Client: The target is a BFN domain-containing protein from Tannerella, possibly a single domain of it: MDNKVELTVQGVANSRVQSNAYALILKDDGTRRLPVIIGLPEAQSIAVALEGMATPRPMTHDLIVGMTHAFRLKLKEVFIYRFEDGVFFSELVFQESDGTEARIDSRTSDAVALALRLRCPIYTFESLLQRCAITPVAEAEEGMPPDDTDPEEIHDPQLLRKWLKRQEAYEIEAMLERAVGEEKYELAKIYQDELMRREPADHPK

The starting binder is a nanobody, numbered sequentially rather than by an antibody scheme: EVQLVESGGGVVQPGGSLRLSCVASRITVRNGVMAWYRQTPGNQRDWLATILSGGPTMYADSVKGRFTVSRDNAKNTVYLQMNSLRPEDTALYYCRDFLNDYWGQGTLVTVSS

Computed backbone of the complex, before any changes:
Amino acid sequence: MDNKVELTVQGVANSRVQSNAYALILKDDGTRRLPVIIGLPEAQSIAVALEGMATPRPMTHDLIVGMTHAFRLKLKEVFIYRFEDGVFFSELVFQESDGTEARIDSRTSDAVALALRLRCPIYTFESLLQRCAITPVAEAEEGMPPDDTDPEEIHDPQLLRKWLKRQEAYEIEAMLERAVGEEKYELAKIYQDELMRREPADHPK
Amino acid sequence: EVQLVESGGGVVQPGGSLRLSCVASRITVRNGVMAWYRQTPGNQRDWLATILSGGPTMYADSVKGRFTVSRDNAKNTVYLQMNSLRPEDTALYYCRDFLNDYWGQGTLVTVSS
Repeated sequence: MDNKVELTVQGVANSRVQSNAYALILKDDGTRRLPVIIGLPEAQSIAVALEGMATPRPMTHDLIVGMTHAFRLKLKEVFIYRFEDGVFFSELVFQESDGTEARIDSRTSDAVALALRLRCPIYTFESLLQRCAITPVAEAEEGMPPDDTDPEEIHDPQLLRKWLKRQEAYEIEAMLERAVGEEKYELAKIYQDELMRREPADHPK
Repeated sequence: EVQLVESGGGVVQPGGSLRLSCVASRITVRNGVMAWYRQTPGNQRDWLATILSGGPTMYADSVKGRFTVSRDNAKNTVYLQMNSLRPEDTALYYCRDFLNDYWGQGTLVTVSS
């Protein structure tokens, strides 16, 4: 029953609840998102890894990466195994050169910072994801289509505009290219309007 | 409500210098991860420099030694000092609050004789 589910890092977002608090957003292969509240130093470390920023001196997580290389350890996976009293618990699963595994308890923020640097998978339990994950739903949520909906099936233009606000810019760019290629210029205008609302430039990357 | 406003772009000869400014409103640059990017037509935005909360700075190899990012907390402003400019530095330059994903409008830098 309690199967492993792989998560990927969507990003880091400002916590509107606390000063100097951020949400690390993990996602499954669908619409569920697991928000993990982290502090500014951990958010910075994750940001450095996500963007591939070159640091002049190793940060703490870079030092740990260096130790894994020096002792020939492989980080096989990160596993988020418990949520209790607002705190997520994770473990690092290391594999030694002889195949022996070791499990080291870790804060989820540190585990993710290492997983990004060492490019290992992040897992959790299905039961934990069901209990703790959110599905991003707009405030006028009733009747809001899921994030994986084909936007051409959303016939109400106002609903489509609200739905688009929940989508990543690169996804909307793909929708725009499809709409232009299919000569659906009214849809293309809606997609373009949302892209222009977000950024002075077309999109990041 | 939140705005990042870049300024200081312009036309400069090769070997010249410019200082770009990014003034933030409604957020504090002291506690942010503030970054500079640039973009040429038809290409993706390239990361250039970042200043972390607490002061550490990082640079892309293409600008290391020529560009310096700094911050004035009293003015809530991030700077990019660009020295020894080259024609390939011609681009639209953007300021970003990375953790909050806010971008400025961009300021154009043209390096030409």

Where does it sit?

Consultant: On a target helix bearing Gln44, Val48 and Glu51, flanked by strands with Val12, Asn14 and Tyr22 and a loop with Met53 and Pro56. The binder's CDR2 covers the helix and loop, while CDR3 spans the helix and strands. Every structure and outcome here is computed, not measured, however believable it sounds.

Client: The starting design is our incumbent, the best so far. Its Gly32 grazes target Gln44, and its Leu99 rests against target Val12, Tyr22 and Ala43. Would G32R with L99R mature affinity?

Consultant: No, the pair is predicted to erode it, and the mutant has no reliable pose. Arginine probably suits the greasy patch around Leu99 poorly, though either edit could be responsible.

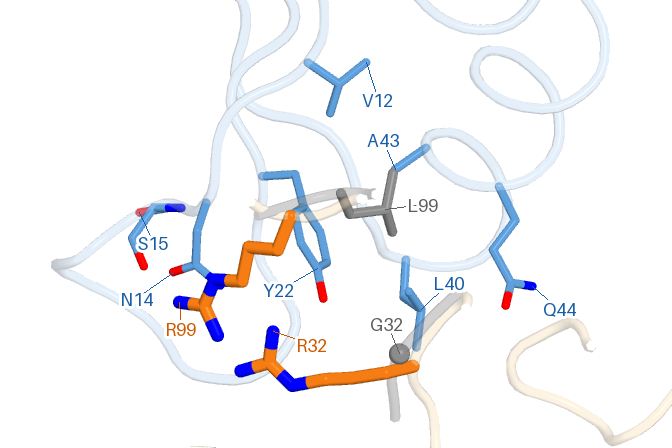
L99R and G32R, laid onto the earlier pose near target Val12, Tyr22 and Gln44, with old side chains gray, new ones orange and target residues blue. Throughout, dashed lines are the polar contacts of just the one model drawn; the text follows the consensus of the predictions, so the two can differ.

Client: Binder Thr50 lies against target Met53. Would T50M hurt how the binder sticks?

Consultant: Yes, it's predicted to hurt, and the model cannot place the mutant with confidence. Methionine is much longer than threonine and may crowd the target's own methionine.

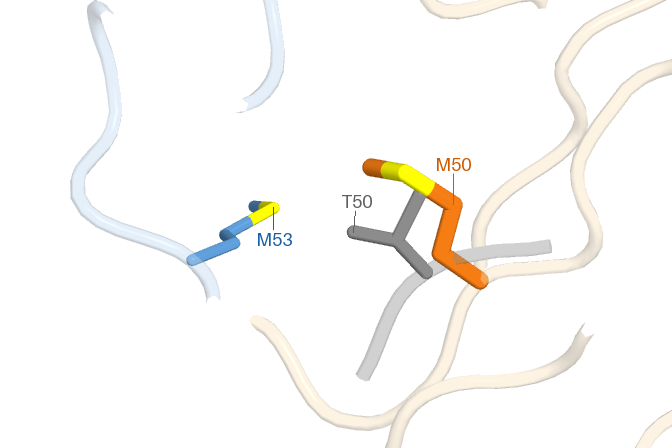
T50M beside target Met53.

Client: Binder Arg26, in CDR1, has no lasting contact with the target. Imagine a mutant differing only by R26K. How does its affinity compare?

Consultant: Predicted affinity is roughly unchanged. Lysine keeps the positive charge and also stays clear of the target, so there is presumably little to gain or lose. The incumbent stays.

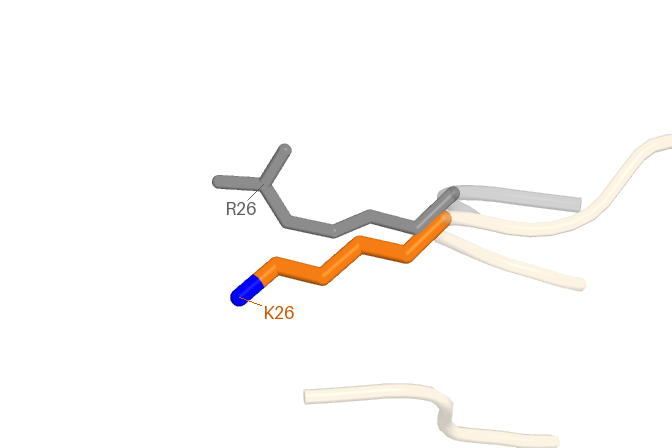
R26K, with no target residue close enough to draw.

Client: Binder Met58 lies across target Val48, Met53, Ala54 and Thr55, and Arg96 forms a salt bridge with target Glu51. How would the binder fare with M58I and R96A?

Consultant: Likely worse than the incumbent, with no dependable pose predicted. Alanine cannot form the salt bridge, and branched isoleucine may follow the loop less well than flexible methionine. Their effects can't be separated.

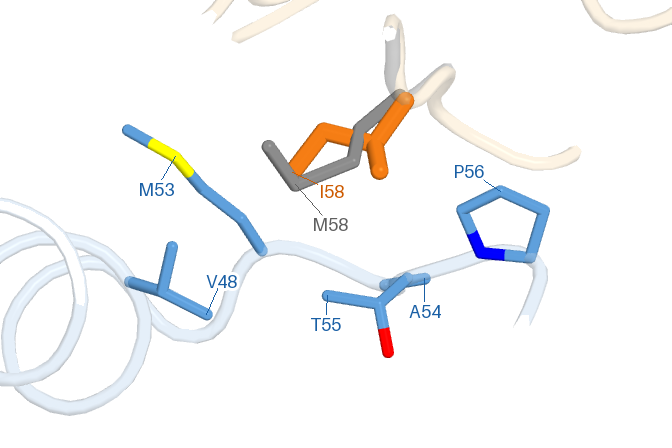
M58I, laid onto the earlier pose near target Val48, Met53, Ala54 and Thr55.

Client: The binder's Pro56, in CDR2, makes no consistent contact. Does P56M retain, exceed or fall short of the incumbent's binding?

Consultant: It's predicted to exceed it, and becomes the incumbent. The new methionine reaches the target's Pro56, and binder Ser53 gains a hydrogen bond to target Gln44. The added nonpolar contact probably helps, and removing proline may also let CDR2 settle.

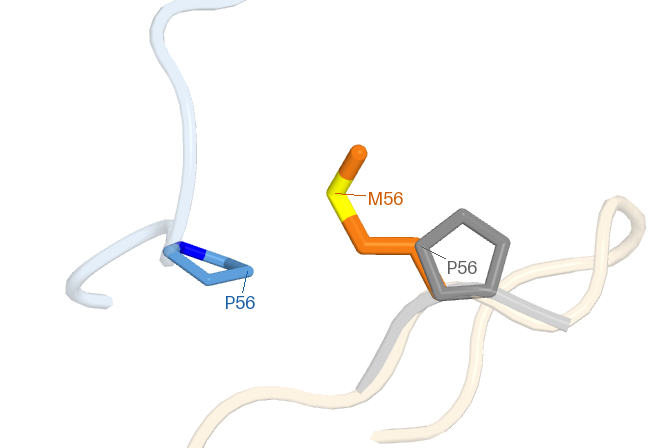
P56M beside target Pro56, with the old binder laid onto the new pose.

Client: Binder Phe98 touches target Ala47, Glu51 and Met53, while Tyr102 has no stable partner. Would F98W with Y102I count as affinity-maturing?

Consultant: Yes, by prediction, and both edits carry forward. Trp98 sits against target Ala47 and Leu50 and hydrogen-bonds to Glu51, which phenylalanine's ring cannot do. Binder Leu52 and Met56 also pick up contacts. Ile102 stays off the target, so tryptophan is the likelier cause, though it isn't tested alone.

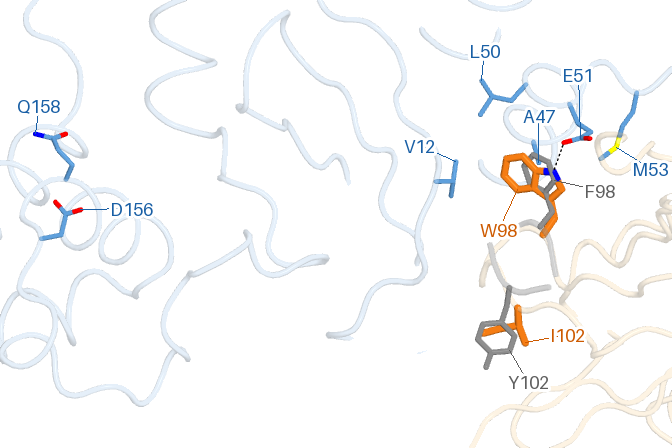
F98W and Y102I, with target Ala47, Leu50, Glu51 and Met53.

Client: Binder Gly32 skims target Gln44, Leu52 nestles against target Gln44, Val48 and Met59, and Arg96 pairs with target Glu51. Would G32P, L52F and R96G together hurt?

Consultant: Yes, they're predicted to hurt badly, and no convincing pose emerges. Proline restricts the backbone, phenylalanine may overfill leucine's space, and glycine gives up the salt bridge. Any of these could contribute.

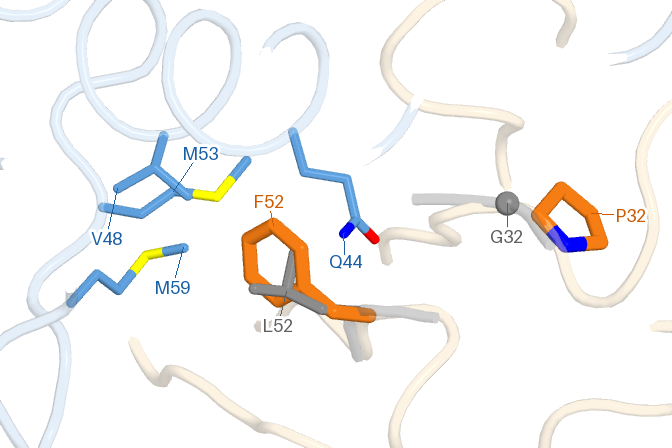
L52F and G32P, laid onto the earlier pose near target Gln44, Val48 and Met59.

Client: Binder Asn100 touches and hydrogen-bonds to target Asn14, and Gly32 still grazes target Gln44. How does affinity compare with G32S and N100G?

Consultant: Predicted affinity is higher, making this the incumbent. Ser32 only brushes target Gln44, and Gly100 only brushes Asn14, so these contacts don't explain the gain. Glycine might let CDR3 fit the strand more comfortably, but neither edit can claim the credit.

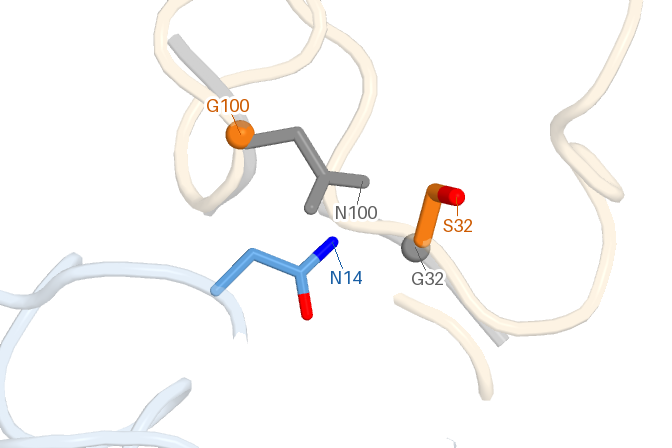
N100G and G32S, with target Asn14.

Client: Binder Arg26 is off the target, Tyr59 grazes target Ala54, and Trp98 touches target Ala47, Leu50 and Glu51, with that hydrogen bond. How would R26K, Y59H and W98Y fare together?

Consultant: Likely worse than the incumbent, the predictions say. Tyr98 keeps target Ala47 and the Glu51 bond but loses Leu50. Neither Lys26 nor His59 holds a contact, and the binder's framework Tyr37 and Trp47 let go of target Glu51. Those losses may matter, but no single edit is shown to be at fault.

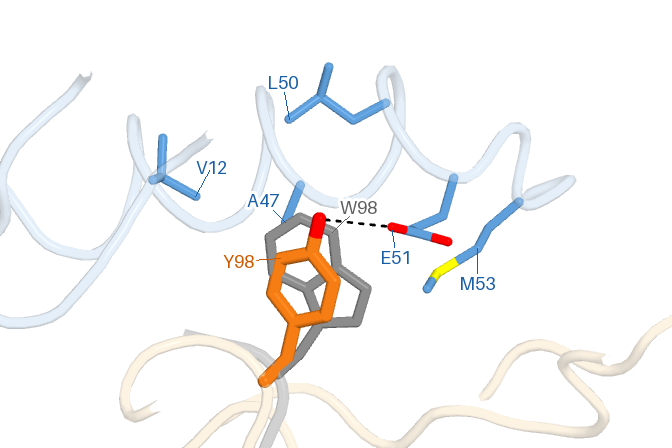
W98Y among target Ala47, Leu50 and Glu51.

Client: Take W98Y with D101E. Binder Trp98 has those same contacts, and Asp101 has no regular partner. Does this mutant retain, exceed or fall short of the incumbent's binding?

Consultant: It's expected to retain it, so the incumbent stays. Tyr98 again keeps the Glu51 bond, while target Leu50 and the framework contacts with Glu51 are lost. However, the longer Glu101 reaches target Ala13, as does binder Leu99. Gains on the strand may offset losses on the helix.

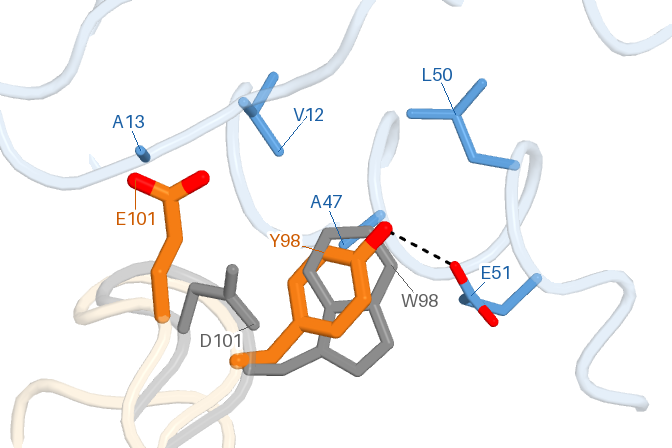
W98Y and D101E near target Ala13, Ala47 and Glu51, with the old binder laid onto the new pose.

Client: Now combine G54D with W98Y and D101E. Binder Gly54 just brushes target Gln44, with Trp98 and Asp101 as before. Would this mature affinity?

Consultant: Yes, it's predicted to, and all three edits enter the incumbent. The previous mutant's gains and losses recur, and Tyr98 also reaches target Val12. G54D is the only difference between the two, yet Asp54 has no persistent contact. Its effect is presumably indirect, perhaps through loop shape or charge.

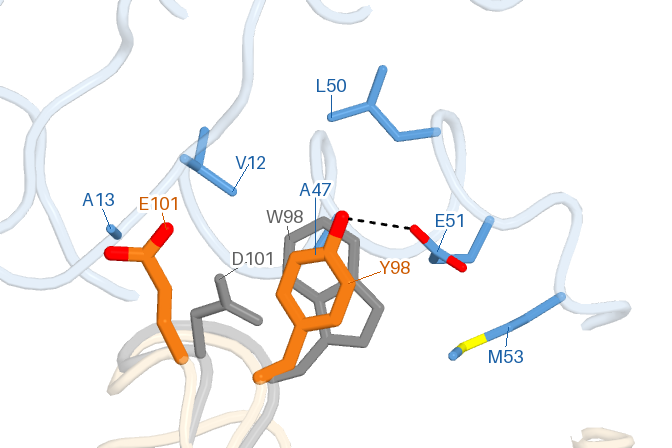
W98Y and D101E among target Val12, Ala13, Ala47 and Glu51.

Client: Binder Leu52 rests on target Gln44 and Val48. Would L52M hurt?

Consultant: Yes, it's predicted to hurt. Met52 keeps both partners, binder Tyr37 regains its bond to target Glu51, and binder Met58 touches target Ala54, but binder Leu99 loses target Ala43. The contacts give no clear explanation; leucine's compact shape may simply seat the binder better.

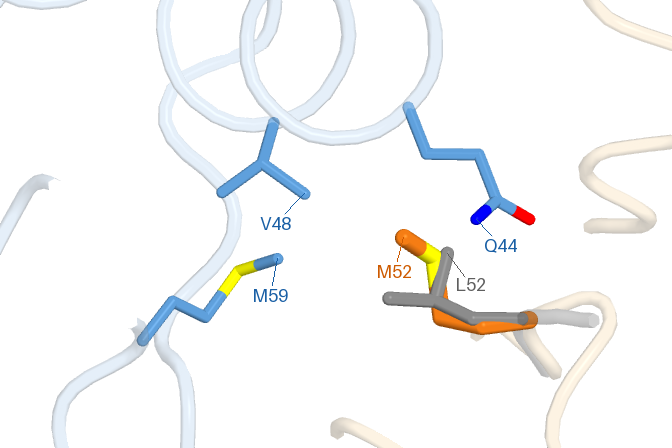
L52M beside target Gln44, Val48 and Met59.

Client: Binder Ser53 hydrogen-bonds to target Gln44 through backbone and side chain. Tyr98 touches target Val12 and Ala47 and bonds to Glu51. How does affinity compare with S53R and Y98G?

Consultant: Predicted affinity is far lower, with no trustworthy pose. Glycine removes both the ring and its hydrogen bond, while arginine may be too large for serine's place. Either could undo the fit.

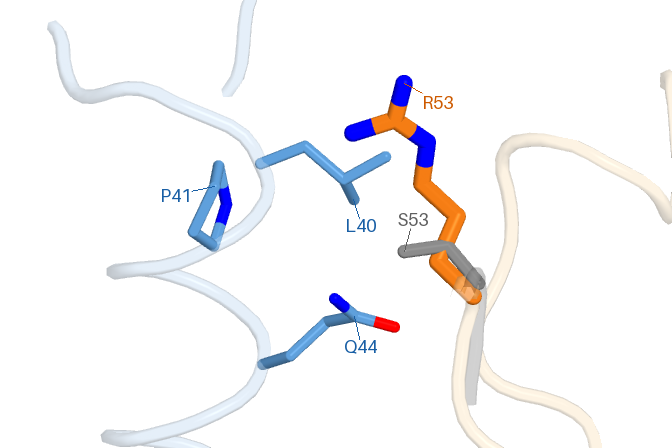
S53R, laid onto the earlier pose near target Leu40, Pro41 and Gln44.

Client: Binder Ser53 has those bonds to target Gln44, and Gly100 skims target Asn14. How would the binder fare with S53N and G100N?

Consultant: Likely worse, by prediction. Asn53 touches target Leu40 but keeps only the backbone bond to Gln44. Asn100 restores the bond to target Asn14, while binder Leu99 loses target Ala13. Small residues may fit better at both positions; the Asn14 bond is evidently not enough to compensate.

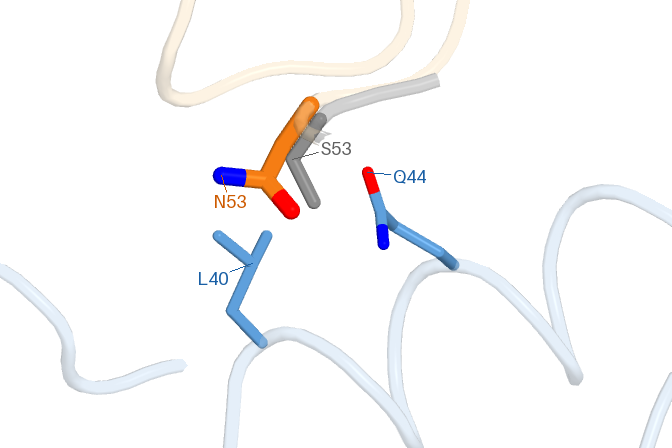
S53N beside target Leu40 and Gln44.

Client: Binder Thr57 grazes the target's Pro56. Leu99 fits against target Val12, Ala13, Tyr22 and Ala43, and shares a backbone hydrogen bond with Asn14. Does T57V with L99I retain, exceed or fall short of the incumbent's binding?

Consultant: It's predicted to fall far short. Val57 remains marginal. Ile99 still touches the strands but loses target Ala43 and the backbone bond. Binder Tyr98 also loses target Val12, and Glu101 loses Ala13. The disruption centers on CDR3, which suggests L99I without isolating it.

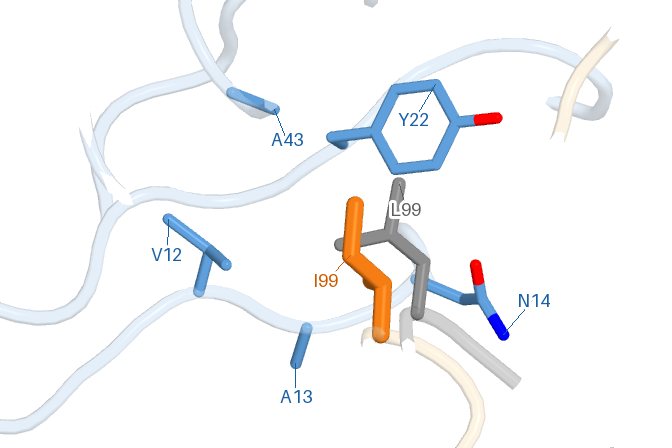
L99I near target Val12, Asn14, Tyr22 and Ala43, with the old binder laid onto the new pose.

Client: Binder Ser53 holds target Gln44, Tyr98 bonds to target Glu51, and Leu99 lies between the strands and helix. Would S53T, Y98R and L99W mature affinity?

Consultant: No, predicted affinity erodes sharply, and the pose is uncertain. Arginine could in principle pair with Glu51, but it gives up the ring. Tryptophan may be too bulky and threonine adds a branch, so the blame can't be assigned.

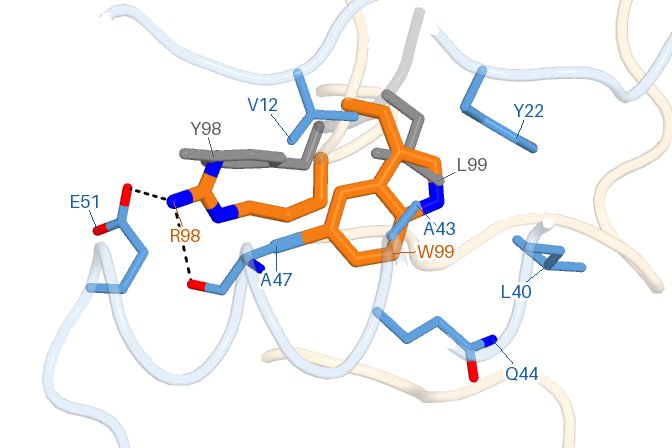
L99W and Y98R among target Val12, Tyr22, Ala43, Ala47 and Glu51.

Client: Would L99I alone hurt, given binder Leu99's contacts with target Val12, Ala13, Tyr22 and Ala43 and its backbone bond to Asn14?

Consultant: Yes, it's predicted to hurt severely. The pose shifts, Ile99 keeps only target Ala13 and Tyr22, and binder Glu101 loses Ala13. Isoleucine matches leucine in size but branches next to the backbone, which probably spoils both the packing and the bond to the strand.

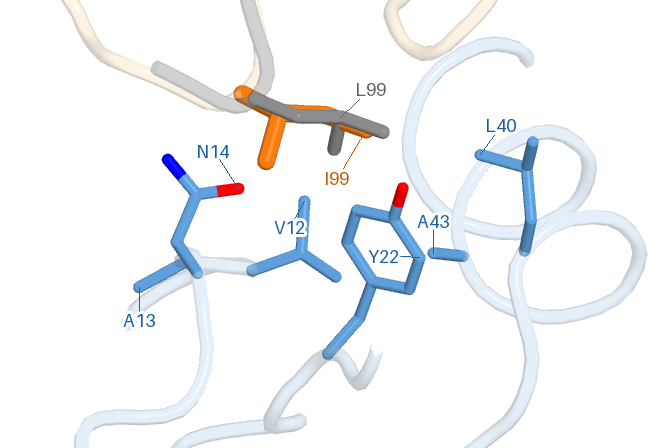
L99I among target Val12, Ala13, Asn14, Tyr22 and Ala43.

Client: Binder Thr50 meets target Met53, Leu52 covers target Gln44 and Val48, and Gly100 brushes target Asn14. How does affinity compare with T50V, L52N and G100K?

Consultant: Predicted affinity is much lower, and no pose is credible. Valine drops a hydroxyl, asparagine puts a polar group by target Val48, and lysine adds bulk and charge near the strand. Which matters most is unresolved.

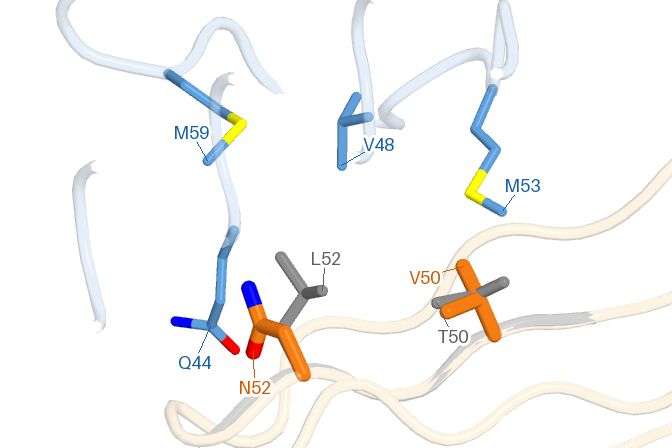
L52N and T50V, laid onto the earlier pose near target Gln44, Val48 and Met53.

Client: Which design comes out best?

Consultant: The incumbent carrying G32S, G54D, P56M, F98Y, N100G, D101E and Y102I. It has a confidently modelled interface and is predicted to bind far better than the start: EVQLVESGGGVVQPGGSLRLSCVASRITVRNSVMAWYRQTPGNQRDWLATILSDGMTMYADSVKGRFTVSRDNAKNTVYLQMNSLRPEDTALYYCRDYLGEIWGQGTLVTVSS

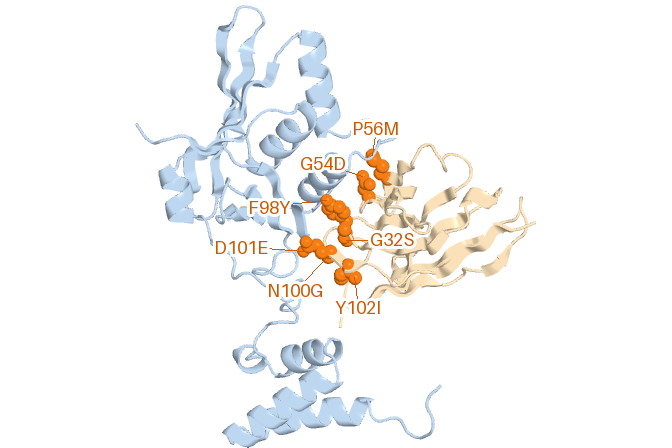
The final complex, with the target pale blue, the binder pale orange and side chains that differ from the start as orange spheres.

Client: So what does this target want from a binder?

Consultant: In CDR3, the predictions favor leucine at 99, set against target Val12, Ala13, Tyr22 and Ala43 with its backbone bonded to Asn14. At 98 they favor an aromatic ring that can donate a hydrogen bond to target Glu51. Gly100 and Glu101 accompany these, though neither is tested alone.

In CDR2, they favor compact threonine at 50 against target Met53, leucine at 52 over target Val48, and serine at 53 bonding to target Gln44. Methionines at 56 and 58 cover the target's loop, and aspartate at 54 seems to help indirectly.

The clearest things to avoid are isoleucine at 99 and methionine at 50 or 52. Larger residues at 53, 99 or 100, and removal of Arg96 or the ring at 98, also score poorly, but only alongside other edits. Overall, the predictions favor closely fitting nonpolar side chains, where even a swap of the same size can cost a great deal.